# Substitutions in a minibinder against carboxylesterase NlhH

The target was the bacterial carboxylesterase NlhH.

Target sequence: MSFTLDPALFRADAISQETRAFIDRFEEETANLPPAHKVDPVLTRKARDEGRGIFPLQGPHEDCRWEDIPNGRVRLAEGRGRGTYLHIHGGGWTLGRPWHYDTRNHALAEATGLEVAAVEYRLAPENPWPACFDDCLAAALWAAERPGPLFIGGESAGGHLSALTALALRDRGIKVDGVILNYGCFDLDLTPSAALWGGRQLVLSTPTIKWFVANMQMGAEARRAASPLHADLSDMPPALFQIGTLDPLLDDTLMMAARWVGAGNRTELAVYPGGIHAFDAFELEIARAYQEREIAFLNARL

Starting minibinder sequence: MIDDDASFFLFFIEYNKEDGTFKVRIGNVIFIVTKTSKKAYVDFTRNGKTIRIEVIASLENGVLVLKMERVN

Folding the sequences together gives this model.
């Protein structure tokens, strides 16, 4: 069954002038920077902490705080007693900190009334797989003890970890009320779009993805087991998937969303023309639309 | 019996930058997504089982949005 509408109703370039101008500026401004896979990750972490990385600094925020949990800590933005959103940050299992998302997480807490708990997980290569996942699962078990509904979400490597964490909670009989899976990596052996992308460094590239996966120091069997694209997805919660069209992980999202709904789970998929990997980190109309869609998804399930 | 039901429900999405539309293929069903929200049912069959997915497709400020639910 199909339906067809007149394509002539849509004229002009769907990648906005703002988005095209941003892509050109981003590539120009980063043209002389070494790609992430050629830099000591300790230096990259320090640069981001000091606001000298490729992403605008979005923390610390005075209304976010550290909260100790049994096996680590979370960066907490207070809610109004409506439940918990567990945030698992991206950065190739190698980079990033939860407080880099303070401004976003504070805004999400305000708009939904959910408390937002961002996981501090151990990073590769210093802490090989499964250290990052173990820390995310420990935080999820803590979050599951808190009152109200539980949501889990993240971006990039955090989308990968969010999917695995939700699967682990399902296997334990713990209810998750929804997941948000933003431009995630769902196959550690690379999907076609990731494998064929090549060297164009739009935040991410094929060699950068391979380097991030290698930092986790996994054998082939472990990579297969940790690739949620190949998991049994029965009895999973409603999901929001968000992806840009200029992202090496496009097929990860398209294939995972298809498998999610094919397994019987409610699925929302949003595709952003011209969005690069992590486009939500920048001051863009598509970044605002991305954030508004997260809020709407969560509010609809409260 | 060997059963592989989810591997046949695949998205192929083509973006037409000249008219801002998406051509979406889900299994053997092809549809073009424009500003007007549309509901369709997509069926595919594996091992004698038919899976029916309700798809609500729209363009929301240039963003392709698919809201999907298995209905059988």
């Amino acid at each position: 069954m199909s339906f067809t509408l007149d394509p002539a109703l849509f004229r002009a370039d769907a990648i906005s002038q703002e988005t095209r101008a941003f892509i050109d500026r981003f590539e120009e401004e980063t043209a002389n920077l070494p790609p992430a896979h050629k830099v000591d990750p300790v230096l990259t972490r320090k640069a981001r902490d000091e606001g000298r990385g490729i992403f605008p600094l979005q923390g610390p925020h005075e209304d976010c705080r550290w909260e100790d949990i049994p096996n680590g800590r979370v960066r907490l933005a207070e809610g109004r007693g409506r439940g918990t959103y567990l945030h698992i940050h991206g950065g190739g299992w190698t980079l990033g900190r939860p407080w880099h998302y303070d401004t976003r997480n504070h805004a999400l807490a305000e708009a939904t009334g959910l408390e937002v708990a961002a996981v501090e997980y151990r990073l590769a290569p210093e802490n090989p797989w499964p250290a990052c996942f173990d820390d995310c699962l420990a935080a999820a078990l803590w979050a599951a003890e808190r009152p109200g509904p539980l949501f889990i979400g993240g971006e990039s490597a955090g989308g990968h970890l969010s999917a695995l964490t939700a699967l682990a909670l399902r296997d334990r009989g713990i209810k998750v009320d929804g997941v948000i899976l933003n431009y995630g990596c769902f196959d550690l052996d690379l999907t076609p779009s990731a494998a064929l992308w090549g060297g164009r460094q739009l935040v991410l590239s094929t060699p950068t993805i391979k380097w991030f996966v290698a930092n986790m120091q996994m054998g082939a069997e472990a990579r297969r087991a940790a690739s949620p694209l190949h998991a049994d997805l029965s009895d999973m919660p409603p999901a929001l998937f968000q992806i840009g069209t200029l992202d090496p992980l496009l097929d990860d999202t398209l294939m995972m969303a298809a498998r999610w709904v094919g397994a019987g789970n409610r699925t929302e998929l949003a595709v952003y023309p011209g969005g690069i990997h992590a486009f939500d980190a920048f001051e863009l109309e598509i970044a605002r639309a991305y954030q508004e869609r997260e809020i709407a998804f969560l509010n609809a399930r409260l | 019996m060997i059963d592989d039901d989810a591997s046949f429900f695949l998205f192929f999405i083509e973006y037409n930058k000249e008219d801002g539309t998406f051509k979406v293929r889900i299994g053997n069903v092809i549809f073009i997504v424009t500003k007007t929200s549309k509901k369709a049912y997509v069926d595919f069959t594996r091992n004698g089982k038919t899976i029916r997915i309700e798809v609500i497709a729209s363009l929301e400020n240039g963003v392709l949005v698919l809201k999907m639910e298995r209905v059988n």

All structures and effects on binding described here were computed predictions, plausible but not measured.

## The strand pairing and its flanks

Step 1 introduced K39->F/A57->V/V65->W/R70->H, and the predicted effect was strongly negative. Binder K39 and A57 had made no lasting contact, V65 had grazed target L269 and R293, and R70 had rested against target G264. The variant could not be placed reliably on the target. Binder position 65 lay in the sixth strand, between residues hydrogen-bonded to the target's backbone, so a bulky tryptophan may have disturbed that pairing.

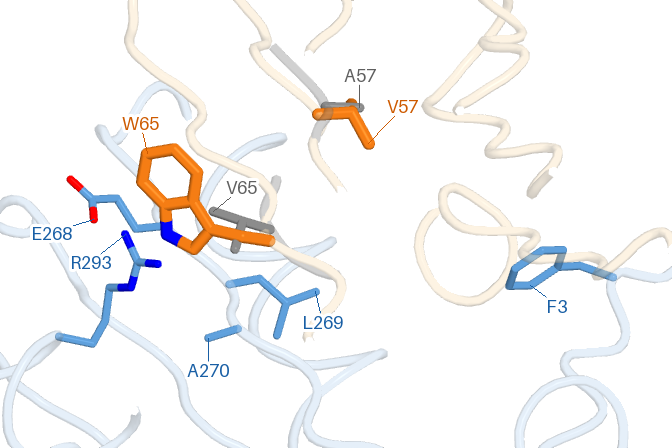
V65->W and A57->V near target L269, A270 and R293, with old side chains in gray, new ones in orange and target residues in blue. These views use one predicted model apiece and draw its polar contacts as dashes; the description keeps to bonds found in a majority of the models.

Step 2, F31->V/I53->F/M68->V, also had a large negative predicted effect. Binder I53 and M68 had both leaned on target V261, and M68 had shared a backbone hydrogen bond with target T267, while F31 had no stable partner. No dependable binding mode emerged. Enlarging one side chain while shortening the other could have spoiled the fit around target V261.

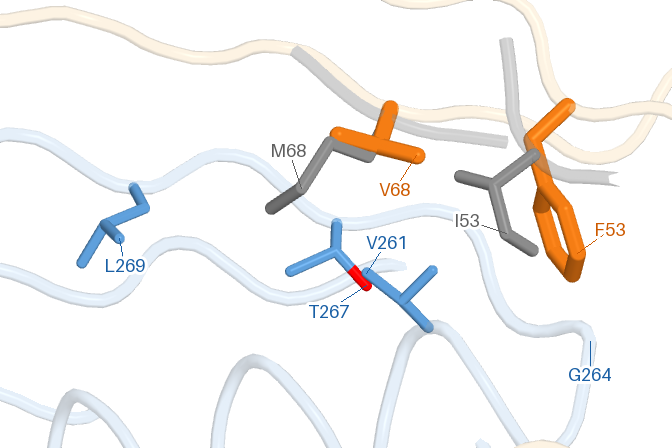
M68->V and I53->F beside target V261 and T267.

For E60->L/V63->M/E69->A in step 3, the predicted effect was sharply negative. Binder E60 and E69 had formed salt bridges with target R293 and R266, respectively, and V63 had lain against target A270 and Y272. The variant's placement was uncertain. Neither leucine nor alanine could offset an arginine's charge, but that loss could not be separated from the added bulk of methionine.

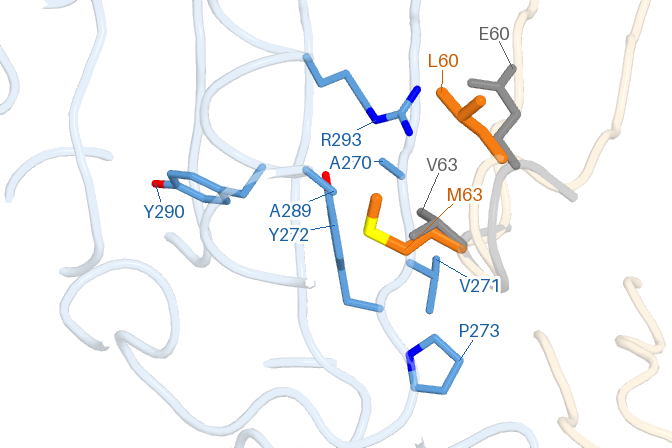
V63->M and E60->L, overlaid on the earlier pose, with target A270, Y272 and R293.

Step 4 made M1->S/F8->E/F44->H, with a positive predicted effect. None of the original residues had held a steady contact. In a shifted pose, binder H44 and I51 both met target G262, S1 brushed target R224 and H230, and E8 stayed free. Glycine leaves a helix backbone exposed, and covering it may have outweighed the new approach of binder R46 to the similarly charged target R259. This variant became the best design so far.

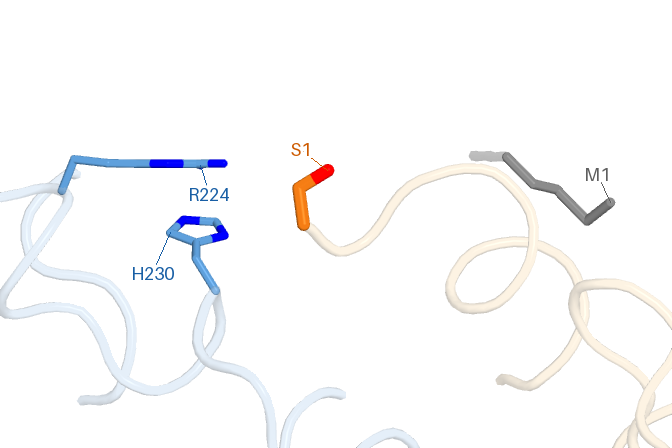
M1->S near target R224 and H230, with the old binder overlaid on the new pose.

## The binder's sheet and the target's N-terminal region

The predicted effect of step 5, F12->A/E60->R/L66->F, was negative. Binder F12 had contacted target T4, whereas alanine only skimmed target F3. Binder R60 lost the salt bridge to target R293, as expected of a charge reversal. Binder F66 retained both the backbone bond and the packing with target L269, although V63 slipped off target A270.

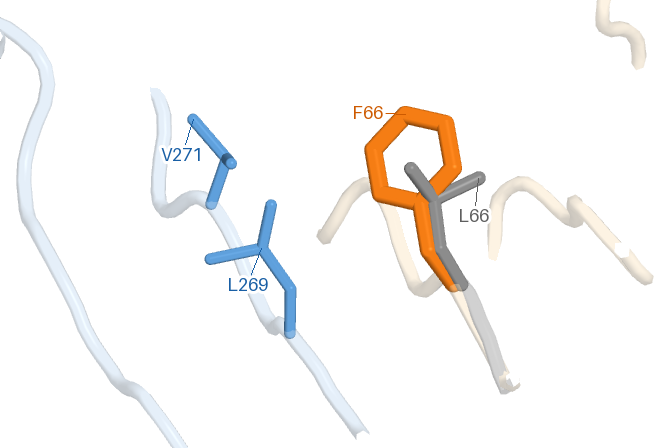
L66->F beside target L269 and V271.

Step 6 combined S1->G/F11->Y/K23->I/V63->P and was strongly negative in its predicted effect. Binder Y11 exchanged target A257 for L254, P63 kept target Y272 but lost A270, and neither G1 nor I23 engaged. The binder moved, reaching target F3, L9 and R259 while uncovering G262. Proline may have distorted the start of the pairing strand.

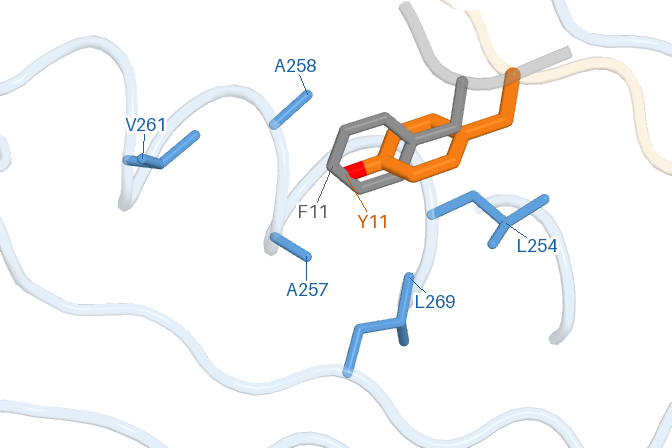
F11->Y among target L254, A257, A258 and L269.

In step 7, I2->Q/F22->D/E60->K produced a large negative predicted effect. Binder I2 and F22 had made hydrophobic contacts with target L229 and A14, respectively, which their polar replacements gave up. Binder K60 kept only a faint contact with target R293 in place of the salt bridge. As the pose changed, binder H44 and I51 left target G262, and a new hydrogen bond from R70 to that glycine's backbone apparently did not compensate.

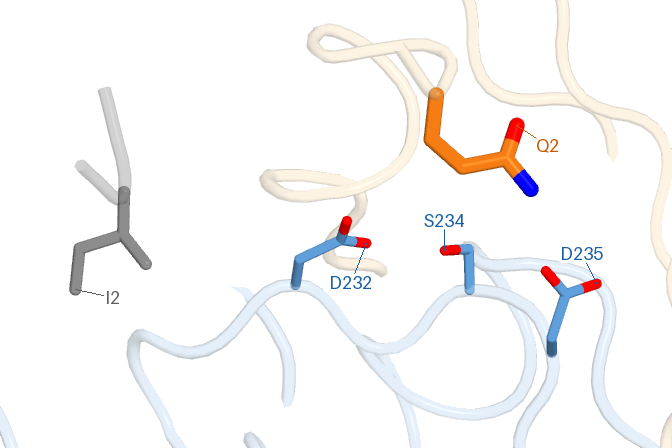
I2->Q near target D232, S234 and D235, with the old binder overlaid on the new pose.

Step 8 tested I13->T/Y15->F/K17->R, for which the predicted effect was negative. The smaller, more polar binder T13 held target L5 only loosely. Binder F15 lost the tyrosine's contact with target A14, and R17 lost a marginal one with target D13. The binder also shifted, and the thinner contact with the target's N-terminal region was a likely cost.

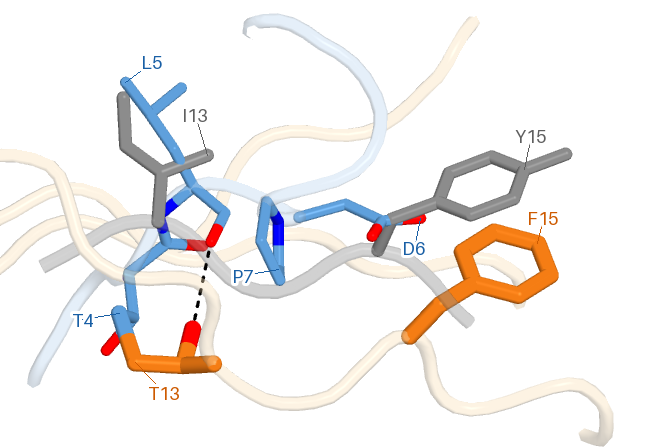
I13->T and Y15->F near target T4, L5, D6 and P7, with the old binder overlaid on the new pose.

With L10->D/F22->I/L66->H, step 9 gave a strongly negative predicted effect. Binder L10 had lightly touched target A258, F22 had contacted target A14, and L66 had both paired with and pressed against target L269. The modelled complex was too uncertain to assign new contacts. Placing polar groups beside the nonpolar target A258 and L269 was one possible cause.

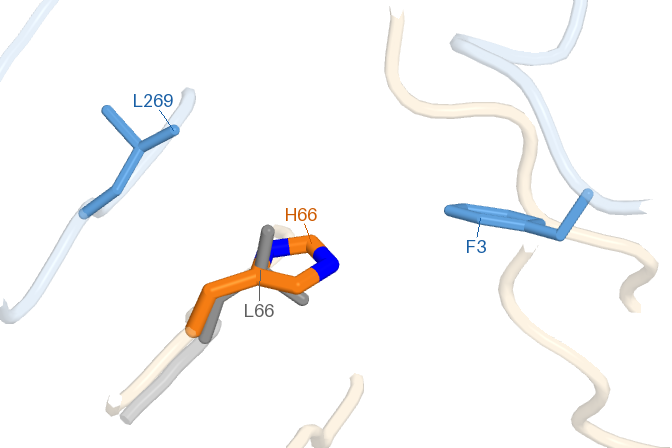
L66->H with target F3 and L269.

## The helix face from L254 to G262

Step 10 applied F11->L/F12->Y/I13->D/K67->H, and the predicted effect was negative. Binder F11 had covered target A257, A258 and L269, but in the altered pose L11 merely grazed target T4 and L5. Binder Y12 and D13 lost the contacts with those same N-terminal residues, while H67 stayed against target E268. Binder F9 also left target V261, although V65 gained target R293. An aspartate in this hydrophobic stretch may have displaced the first strand.

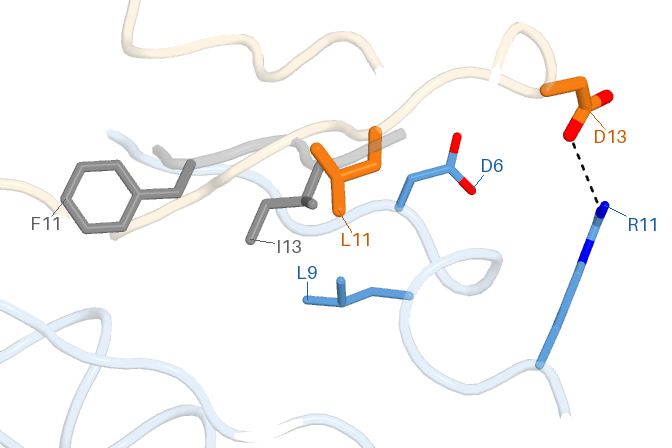
F11->L and I13->D near target D6, L9 and R11, with the old binder overlaid on the new pose.

The substitutions of step 11, F11->I/Y15->S/E60->M, were about neutral in predicted effect and were not retained. Binder I11 kept only target A258, and M60 could not form the salt bridge with target R293. After a shift, binder S15 made a backbone hydrogen bond with target L9, E14 also reached L9, F12 met target L5, and R46 moved away from target R259. These gains may have balanced the losses.

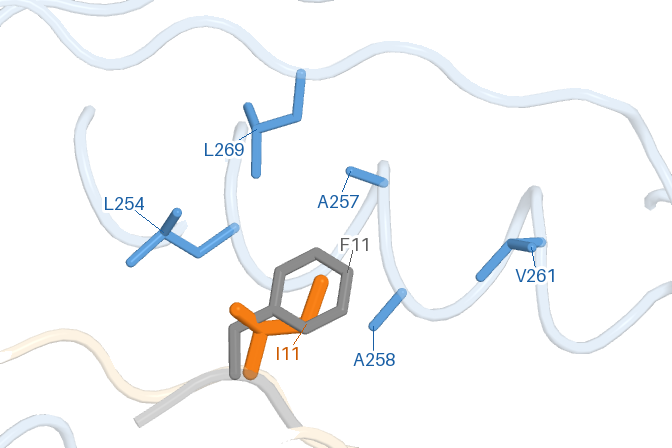
F11->I among target L254, A257, A258 and L269.

Step 12, I32->T/V42->I/H44->F, had a negative predicted effect. Binder positions 32 and 42 had no steady target partner before or after. The restored F44 scarcely reached target G262, and binder I51 lost its contact there. This mirrored step 4 and supported a role for histidine, although the accompanying substitutions could have affected the binder's fold.

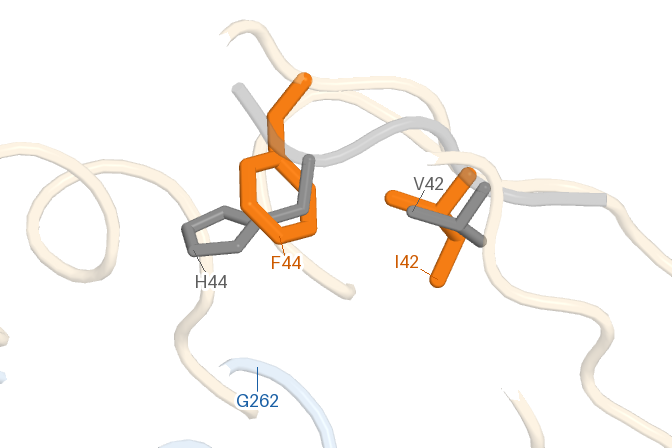
H44->F and V42->I near target G262.

For step 13, S1->K/I51->H/R70->A, the predicted effect was negative. The binder shifted, with K1 forming a salt bridge to target D171 and a backbone bond to target D232. Binder I2 and D3 engaged target R224 and H230, though D3 also approached the like-charged target D232. Meanwhile, binder H51 and A70 lost the contacts with target G262 and G264. The new terminal contacts seemed a poor exchange for those at the end of the helix.

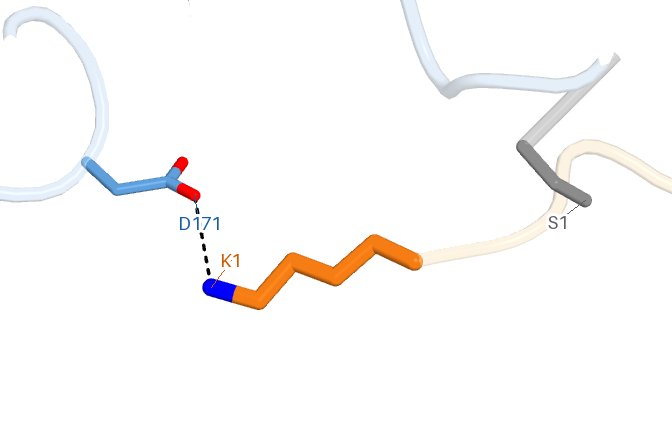
S1->K beside target D171, with the old binder overlaid on the new pose.

Step 14 introduced A6->K/F9->L/F11->L/N61->K, and the predicted effect was positive. Binder L9 kept target A258 and traded V261 for G262, while L11 moved from target A257, A258 and L269 to L254. Binder positions 6 and 61 remained without stable contacts. The leucines may have fitted the helix better than aromatic rings, but F11->L had also appeared in the unfavorable step 10, so any benefit could depend on the accompanying residues. All four substitutions were kept.

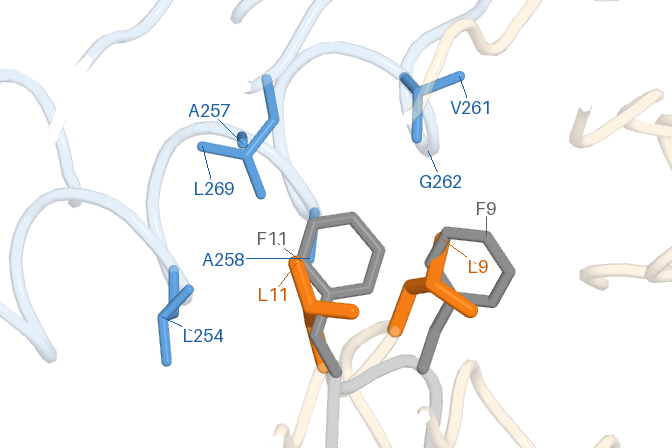
F11->L and F9->L along target L254, A258, V261 and G262.

## The complete interface

The best design overall came from step 14 and carried M1->S/A6->K/F8->E/F9->L/F11->L/F44->H/N61->K. Relative to the start, the predicted effect was strongly positive, and the interface was modelled with confidence. In this complex, binder E8 formed a salt bridge with target R259, and I13 joined L11 against target L254.

Final minibinder sequence: SIDDDKSELLLFIEYNKEDGTFKVRIGNVIFIVTKTSKKAYVDHTRNGKTIRIEVIASLEKGVLVLKMERVN

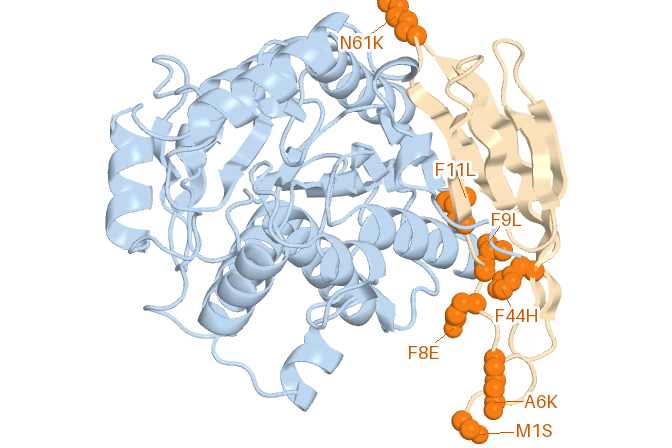
The final complex, with the target in pale blue, the binder in pale orange and side chains that differ from the start as orange spheres.

The predictions favored a binder strand whose L64, L66 and M68 paired, backbone to backbone, with target V271, L269 and T267. Nonpolar side chains supported it, with binder I53 and M68 against target V261 and V63 against target A270 and Y272. Along the target helix, the preferred design placed aliphatic residues at binder positions 9, 11 and 13 and covered target G262 with H44 and I51. At the edges, binder Y15, F22 and R70 met target A14, P273 and G264. Glutamates at binder positions 8, 60 and 69 matched target R259, R293 and R266, although the E60 bridge was dispensable in one setting.

Because substitutions always came in groups, the warnings for single positions remained inferences. The predictions disfavored combinations that put bulky residues or proline in and around the pairing strand, aspartate at hydrophobic contacts or a positive charge opposite target R293, and those that uncovered target G262 in return for peripheral contacts.